User: How does a small helical binder hold on to a surface that mixes exposed aromatic and aliphatic side chains with acidic ones? It has to cover the greasy parts without leaving polar groups buried and unpaired. The target is a DUF4352 domain-containing protein from Streptomyces.

Target sequence: MKIVKAGYEDHATWGDNAYVVYWELTNTGDKQGNFYAGLDFLDKDGDVLGSTGITADKVGPGKTAKGEASPLDVEIDKGEMTDIKGVKVSEVERMDY

Starting minibinder: SRMAVFLKHKSIILNNLANGNYSHDTFKAVMPDFKASFEKEIEKMVAIVGSPKVEALLYKELYFKFTQLKNIFHEGLKASQ

Co-folded model of the target and the binder:
């Protein structure tokens, strides 16, 4: 999974001045799969402020899913939404459902 | 039950989308309530089982279902554009 870009922007779904992450997830397996990935949001010092998830369903073998995600206020455990300065991938799982 | 909590909140989101209500305020109110309600169901199960492994799995389920609800709202809003 790859983070293509991230930053503050006004977004139709997530609201004004949301921290929006643009992600890509490639199915490197040989069968269609459903995927879940975790994202950790970081302050200026690299400490985790909160986390969110993404899903990508019915991704064909060798195919890449794309999307965007933003944390909700309730997903920020420390500090404030405006303290977010970065994001990292925390996990990626294939879900068989 | 955890499933009952999930289905209730999913219905709320779907009903709002079907009625043309694409308010971030409505969605922002639903999601904290879902998390709190689901966590109460987790606490009940943990009190019965008392297993750190089971507790970790239940919190993983919460994060997955929370993400599913966010996706339902996101896709519903996009479809209305």
């Amino acid at each position: 999974m790859k983070i293509v870009k991230a930053g503050y922007e006004d977004h139709a779904t997530w609201g004004d001045n949301a921290y929006v992450v643009y992600w890509e997830l490639t199915n490197t397996g040989d069968k269609q799969g459903n995927f879940y990935a975790g994202l950790d949001f970081l302050d200026k010092d690299g400490d985790v402020l909160g986390s969110t998830g993404i899903t990508a369903d019915k991704v064909g073998p060798g195919k890449t899913a794309k999307g965007e995600a933003s944390p909700l206020d309730v997903e920020i455990d420390k500090g404030e939404m405006t303290d977010i300065k970065g994001v990292k991938v925390s996990e990626v799982e294939r879900m068989d459902y | 039950s955890r499933m009952a909590v999930f289905l209730k909140h999913k219905s709320i989101i779907l009903n709002n989308l079907a009625n043309g209500n694409y308010s971030h305020d409505t969605f922002k109110a639903v999601m904290p309530d879902f998390k709190a309600s689901f966590e109460k169901e987790i606490e009940k199960m943990v009190a019965i089982v008392g297993s750190p492994k089971v507790e970790a799995l239940l919190y993983k389920e919460l994060y997955f279902k929370f993400t599913q609800l966010k996706n339902i709202f996101h896709e519903g809003l996009k479809a209305s554009q």

Advisor: We can compare variants step by step, each against the baseline, meaning the best design so far. All structures and binding effects here are computed with a model, not measured.

User: What does p.Phe64Glu do, in the binder's helix 3?

Advisor: It is predicted to destabilize the complex severely. Phe64 lies against target Tyr36, Thr55 and Tyr97, and the glutamate variant has no reliable placement. A carboxylate probably suits this aromatic patch poorly, especially with target Glu93 nearby.

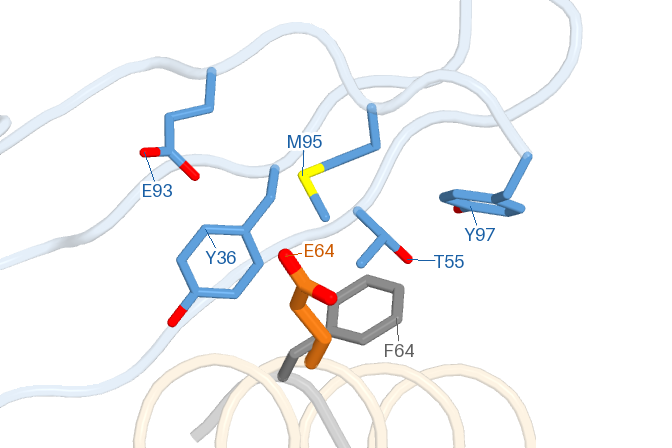
The p.Phe64Glu variant is laid onto the baseline pose near target Tyr36, Thr55 and Tyr97, with the old side chain gray, the new one orange and target residues blue. The close-ups each come from a single predicted structure, whose polar contacts are dashed; the text goes by what most predictions agree on, which may be fewer bonds.

User: And p.Leu77Ser, toward the end of that helix?

Advisor: By the model, this variant is less likely to bind. Leu77 rests on target Thr13, whereas with serine the binder's position is uncertain. A small polar group may cover the threonine's methyl poorly.

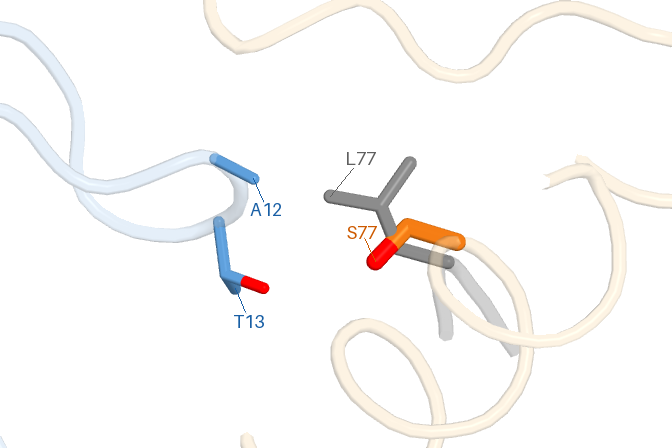
The p.Leu77Ser change is shown beside target Ala12 and Thr13.

User: What about p.His24Leu, in helix 2?

Advisor: This is predicted to stabilize the complex greatly, and it enters the baseline. His24 hydrogen-bonds to the backbone of target Ala12, Thr13 and Trp14 and lies along that loop. Leu24 simply leans on Trp14, and binder Phe73 gains contact with the same tryptophan. Nonpolar cover here seems worth more than hydrogen bonds that water can also supply.

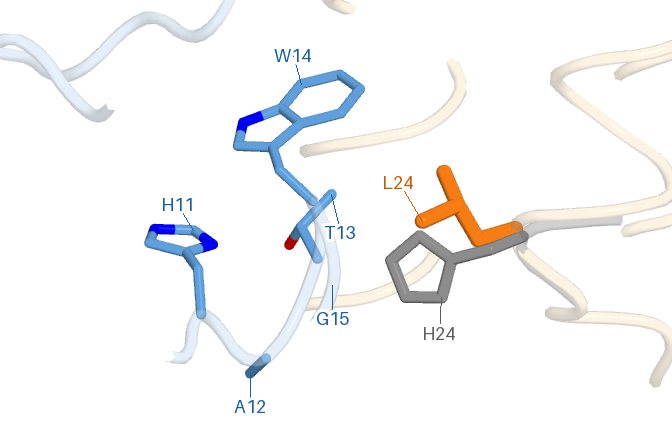
The p.His24Leu change appears against the target loop from His11 to Gly15.

User: How does p.Lys28Leu fare, a turn further along?

Advisor: Binding becomes far less likely, by the model. Lys28 only grazes target Leu72, yet the leucine variant finds no dependable pose. Losing a positive charge near target Asp73 could matter, but the contacts don't explain so large an effect.

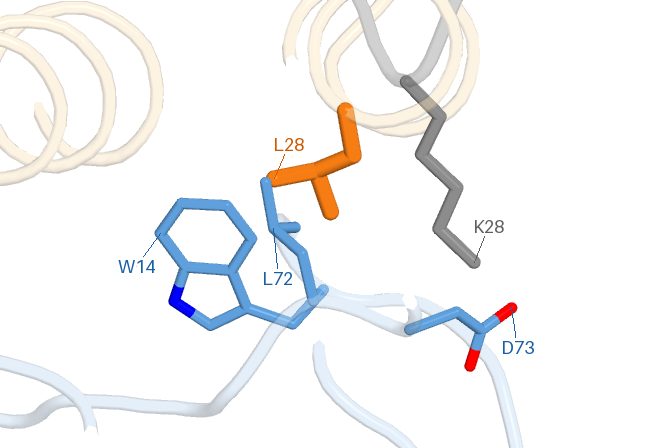
The p.Lys28Leu variant is laid onto the baseline pose near target Trp14, Leu72 and Asp73.

User: What follows from p.Gln68Glu, in helix 3?

Advisor: The model predicts a less stable complex. Neither side chain touches the target steadily, but binder Phe64 loses its contacts with target Thr55 and Tyr97. The effect may be indirect, perhaps from adding negative charge against an acidic partner.

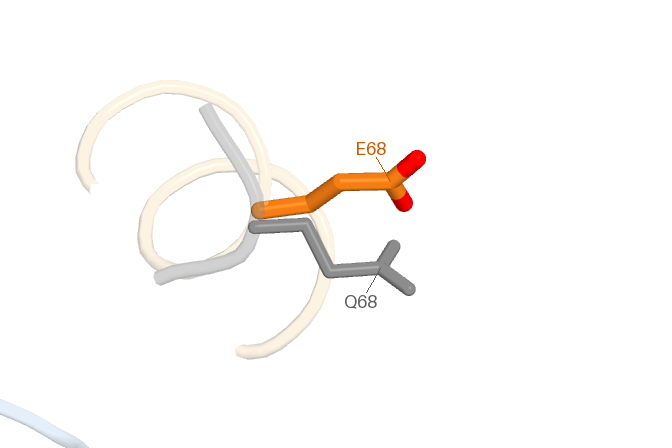
The p.Gln68Glu change is shown with no target residue close enough to draw.

User: And p.Phe64Arg?

Advisor: It is predicted to destabilize the complex. Arg64 keeps contact with target Tyr36 and forms a salt bridge with Glu93, but gives up Thr55 and Tyr97. The penalty is milder than with glutamate, though the ion pair apparently cannot replace the hydrophobic packing.

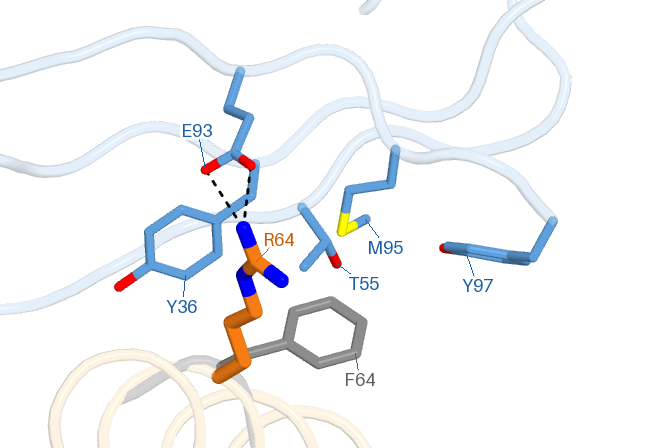
The p.Phe64Arg change sits among target Tyr36, Thr55, Glu93 and Tyr97.

User: What happens with p.Phe66Trp + p.Leu77Phe, both in helix 3?

Advisor: The pair is less likely to bind, by the model. Trp66 keeps the packing on target Leu72, Val74 and Glu75 and adds a hydrogen bond to Glu75. Phe77 reaches target Ala12 as well as Thr13, and binder Lys28 pairs with target Asp73. However, binder Phe27 loses target Trp14, and binder Pro32 loses target Val74. The extra bulk may displace helix 2, though neither change can be blamed alone.

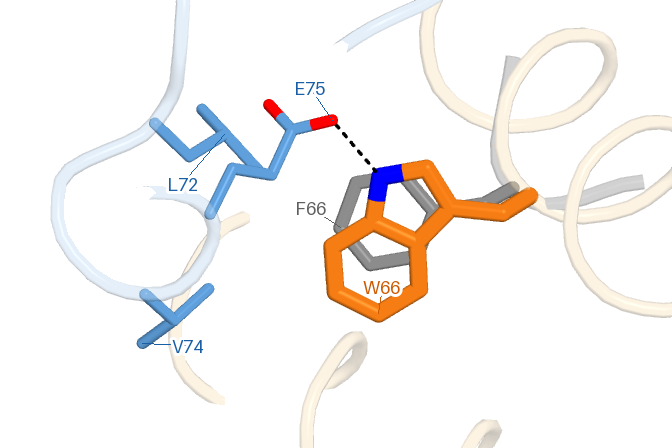
The p.Phe66Trp change is shown with target Leu72, Val74 and Glu75.

User: What about p.Phe66Ala?

Advisor: A large destabilization is predicted, and the binder can no longer be placed with confidence. A methyl group presumably cannot fill the space the ring occupies against target Leu72, Val74 and Glu75.

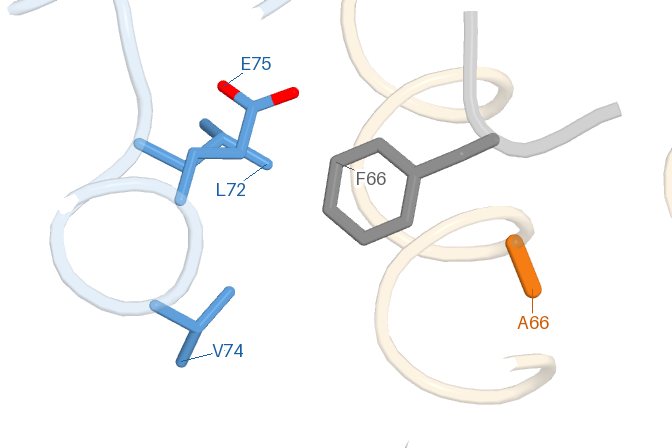
The p.Phe66Ala change faces target Leu72, Val74 and Glu75.

User: And p.Lys70His, a turn along helix 3?

Advisor: By the model, it is much less likely to bind. Lys70 lays its hydrocarbon stem against target Trp14 and Leu72, hydrogen-bonds to Thr52 and the Ser70 backbone, and forms a salt bridge with Glu75. The histidine variant has no trustworthy pose. Shorter and mostly neutral, histidine probably lacks both the reach and the charge.

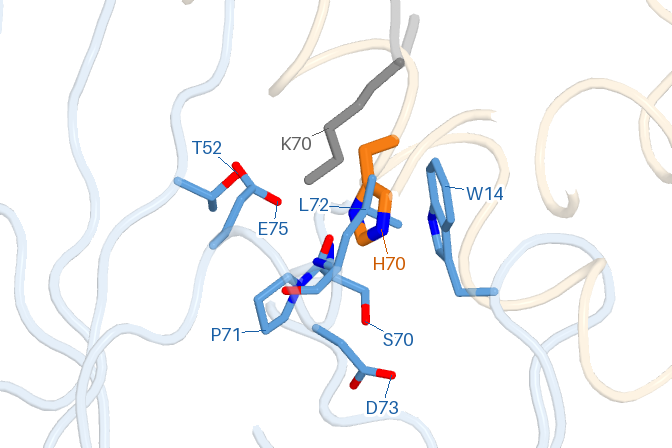
The p.Lys70His variant is laid onto the baseline pose near target Trp14, Thr52, Ser70, Leu72 and Glu75.

User: How does p.Lys35Leu compare, in helix 2?

Advisor: It is predicted to destabilize the complex strongly. In this baseline Lys35 only brushes target Val74, yet leucine leaves the docking uncertain. The contacts offer little explanation, although the charge may help at a distance.

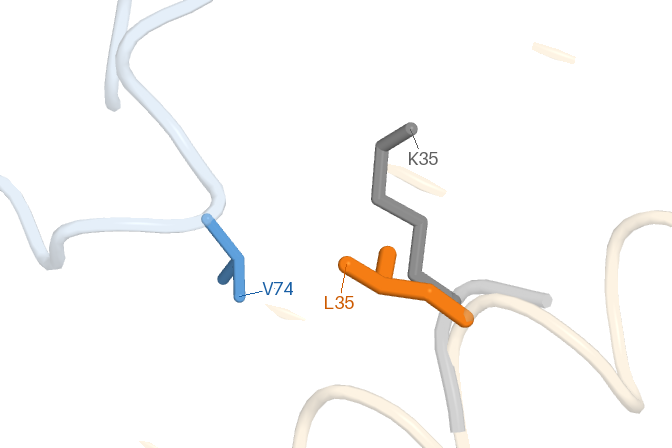
The p.Lys35Leu change appears beside target Val74.

User: What does p.Phe66Asp do?

Advisor: It makes binding far less likely, by the model, with no settled arrangement of the chains. Aspartate removes the ring that covers target Leu72 and Val74 and would put a negative charge beside Glu75, both plausibly costly.

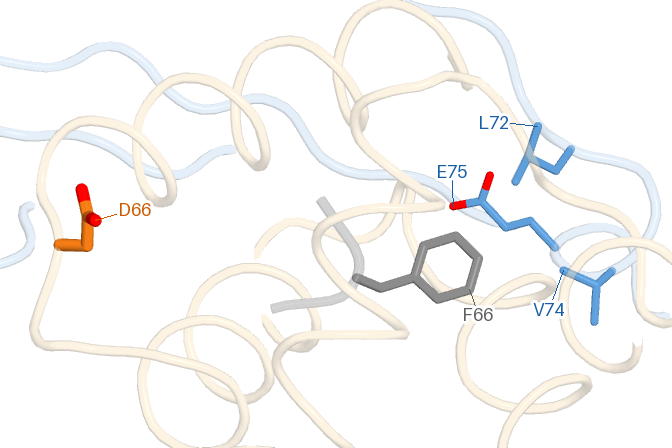
The p.Phe66Asp variant is laid onto the baseline pose near target Leu72, Val74 and Glu75.

User: And p.Leu24Arg?

Advisor: This step is predicted to destabilize the complex. Arg24 hydrogen-bonds to the backbone of target His11 and Ala12 and lies against Ala12, Thr13 and Gly15. Both it and binder Phe73 now miss target Trp14, which again suggests that covering the tryptophan counts for more than bonding to the backbone.

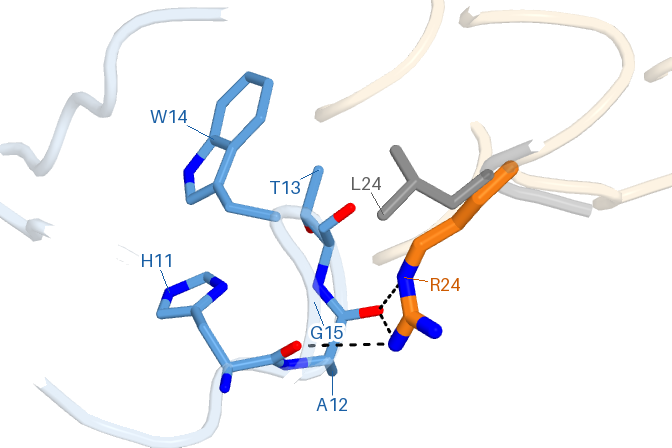
The p.Leu24Arg change is shown along target His11 to Gly15.

User: What about p.Leu77Val?

Advisor: The variant is more likely to bind, by the model, so Val77 joins Leu24 in the baseline. Valine touches target Thr13 just as leucine does, so the contacts don't explain the gain. A compact nonpolar group may simply fit this spot more comfortably.

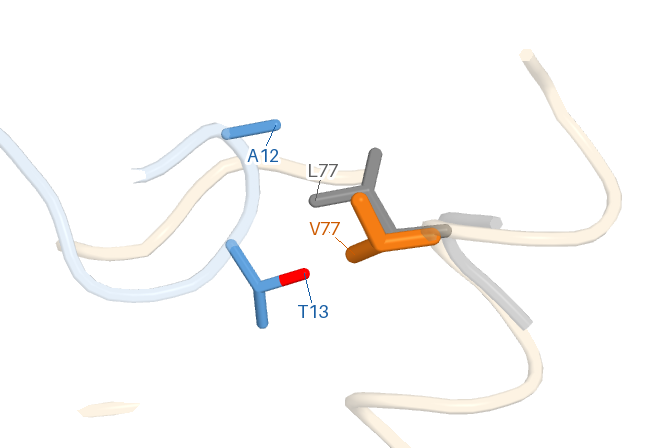
The p.Leu77Val change lies beside target Ala12 and Thr13.

User: How does p.Lys60Tyr + p.Phe64Leu fare, in helix 3?

Advisor: Together they are predicted to destabilize the complex sharply, and no convincing pose emerges. In the baseline, Lys60 lightly touches target Glu91 and Glu93, while Phe64 sits on Tyr36, Thr55 and Met95. The step removes both a complementary charge and a ring, and cannot separate their effects.

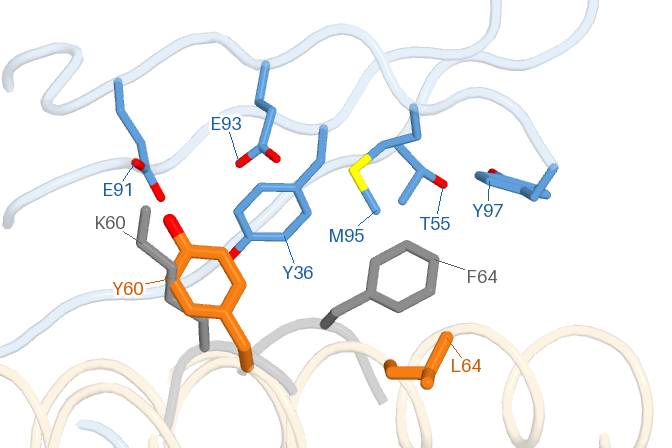
The p.Lys60Tyr + p.Phe64Leu variant is laid onto the baseline pose near target Tyr36, Thr55, Glu91, Glu93 and Met95.

User: And p.Leu24Met + p.Phe64Leu?

Advisor: By the model, this combination is less likely to bind. Met24 still meets target Trp14, but binder Phe27 no longer does. Leu64 touches target Met95 and Tyr97, leaving Tyr36 and Thr55. Looser packing at either patch could be responsible.

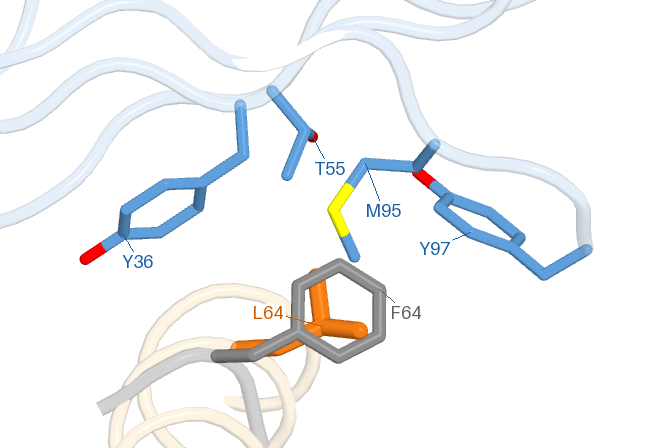
The p.Phe64Leu change is shown with target Tyr36, Thr55, Met95 and Tyr97.

User: What comes of p.Pro32Lys + p.Tyr63Ala, in helices 2 and 3?

Advisor: They are predicted to stabilize the complex, and both are carried into the baseline. The contacts hardly move: Lys32 rests on target Val74 as proline does, and position 63 only skims target Tyr36 either way. Removing a proline may steady the helix, and lysine may suit the acidic surroundings, but neither change can take the credit alone.

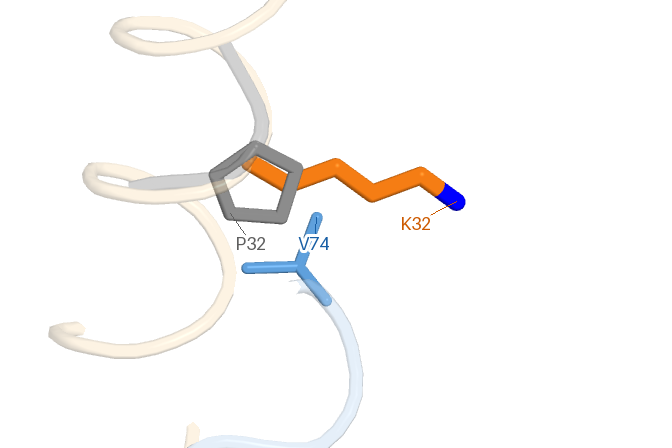
The p.Pro32Lys change appears next to target Val74.

User: What about p.Leu24Arg + p.His74Asp, also spanning those helices?

Advisor: Binding is less likely, by the model. Arg24 hydrogen-bonds to the target's Ala12 backbone and touches Thr13, Trp14 and Gly15. Asp74 keeps histidine's contacts with target Thr13 and Trp14 and adds a hydrogen bond to Thr13, but loses Glu68. Binder Phe27 and Phe73 both come off Trp14, a plausible cost. Arginine alone is unfavorable on an earlier baseline, so aspartate's share is unclear.

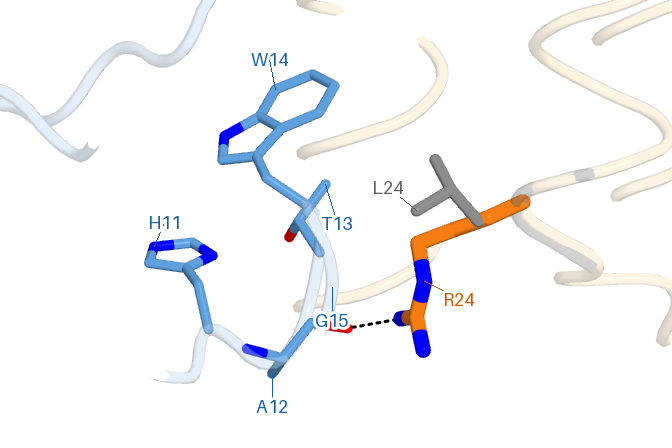
The p.Leu24Arg change is drawn against target His11 to Gly15.

User: And p.Phe64Leu by itself?

Advisor: It is about as likely to bind, by the model, and the baseline keeps Phe64. The ring touches target Tyr36, Thr55, Met95 and Tyr97. Leucine retains only Tyr97, and binder Thr67 loses Tyr36. Hydrophobic character may therefore matter more here than the ring itself. This also casts suspicion on the changes paired with Leu64 earlier, although their baseline differs.

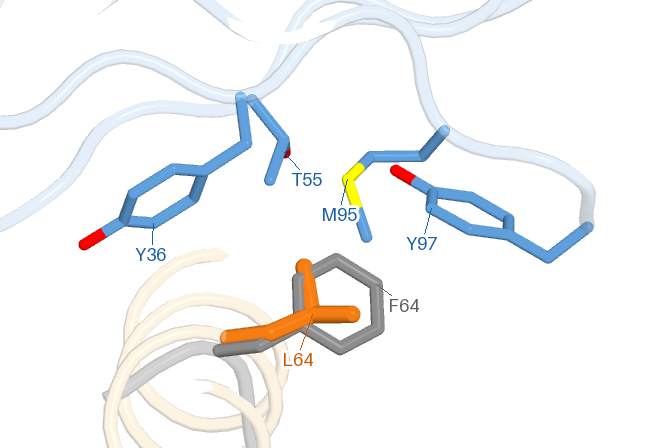
The p.Phe64Leu change sits among target Tyr36, Thr55, Met95 and Tyr97.

User: What does p.Lys32Arg do?

Advisor: Predicted stability is essentially unchanged, so Lys32 stays. Arginine keeps the contact with target Val74 and adds a salt bridge to Asp73. Ion pairs exposed to water often contribute little, which may be the case here.

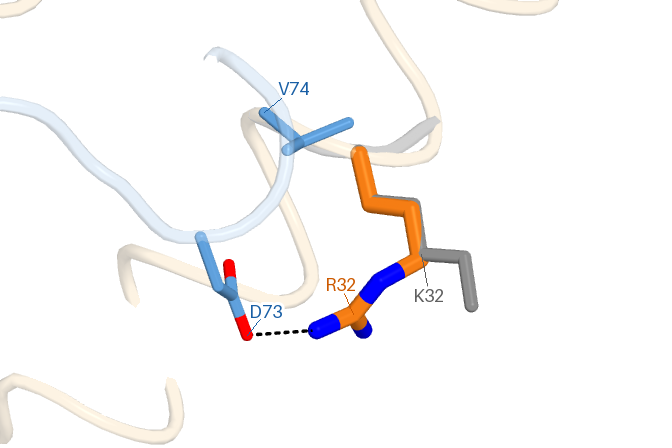
The p.Lys32Arg change is shown beside target Asp73 and Val74.

User: Which design comes out best overall?

Advisor: The one carrying p.His24Leu + p.Pro32Lys + p.Tyr63Ala + p.Leu77Val. By the model, it is far more likely to bind than the start, and its interface is predicted with confidence.

Its sequence is: SRMAVFLKHKSIILNNLANGNYSLDTFKAVMKDFKASFEKEIEKMVAIVGSPKVEALLYKELAFKFTQLKNIFHEGVKASQ

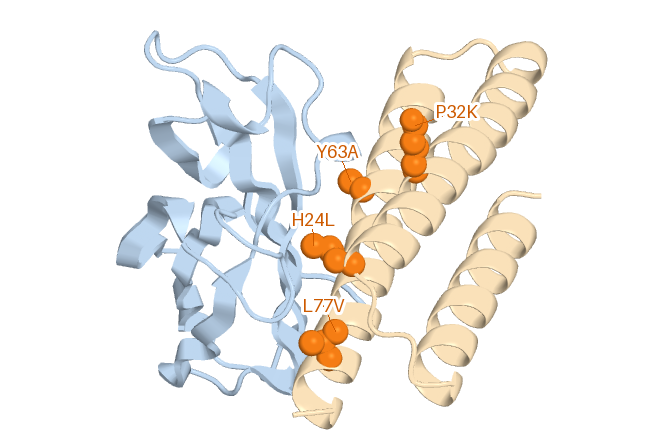
The whole final complex is shown with the target pale blue, the binder pale orange and the side chains that differ from the start as orange spheres.

User: So what does this target want from a binder?

Advisor: The predictions favor hydrophobic cover around a well-paired lysine. Binder Leu24, Phe27, Phe73 and His74 gather around target Trp14, while binder Phe27, Met31 and Phe66 cover target Leu72. Position 66 does best with phenylalanine, and position 70 with lysine, which reaches target Thr52, Ser70 and Glu75. Binder Thr67 and Asn71 meet the target strand from Gly53 to Thr55, though neither is varied here.

Further out, the predictions favor a hydrophobic residue at binder position 64, either phenylalanine or leucine, and compact valine at 77. Lysine and arginine serve about equally at 32, in designs that also carry Ala63.

They disfavor charge at 64, a tiny or acidic residue at 66, glutamate at 68, histidine at 70, serine at 77, and leucine in place of Lys28 or Lys35. They also argue against gaining hydrogen bonds at the expense of packing around target Trp14.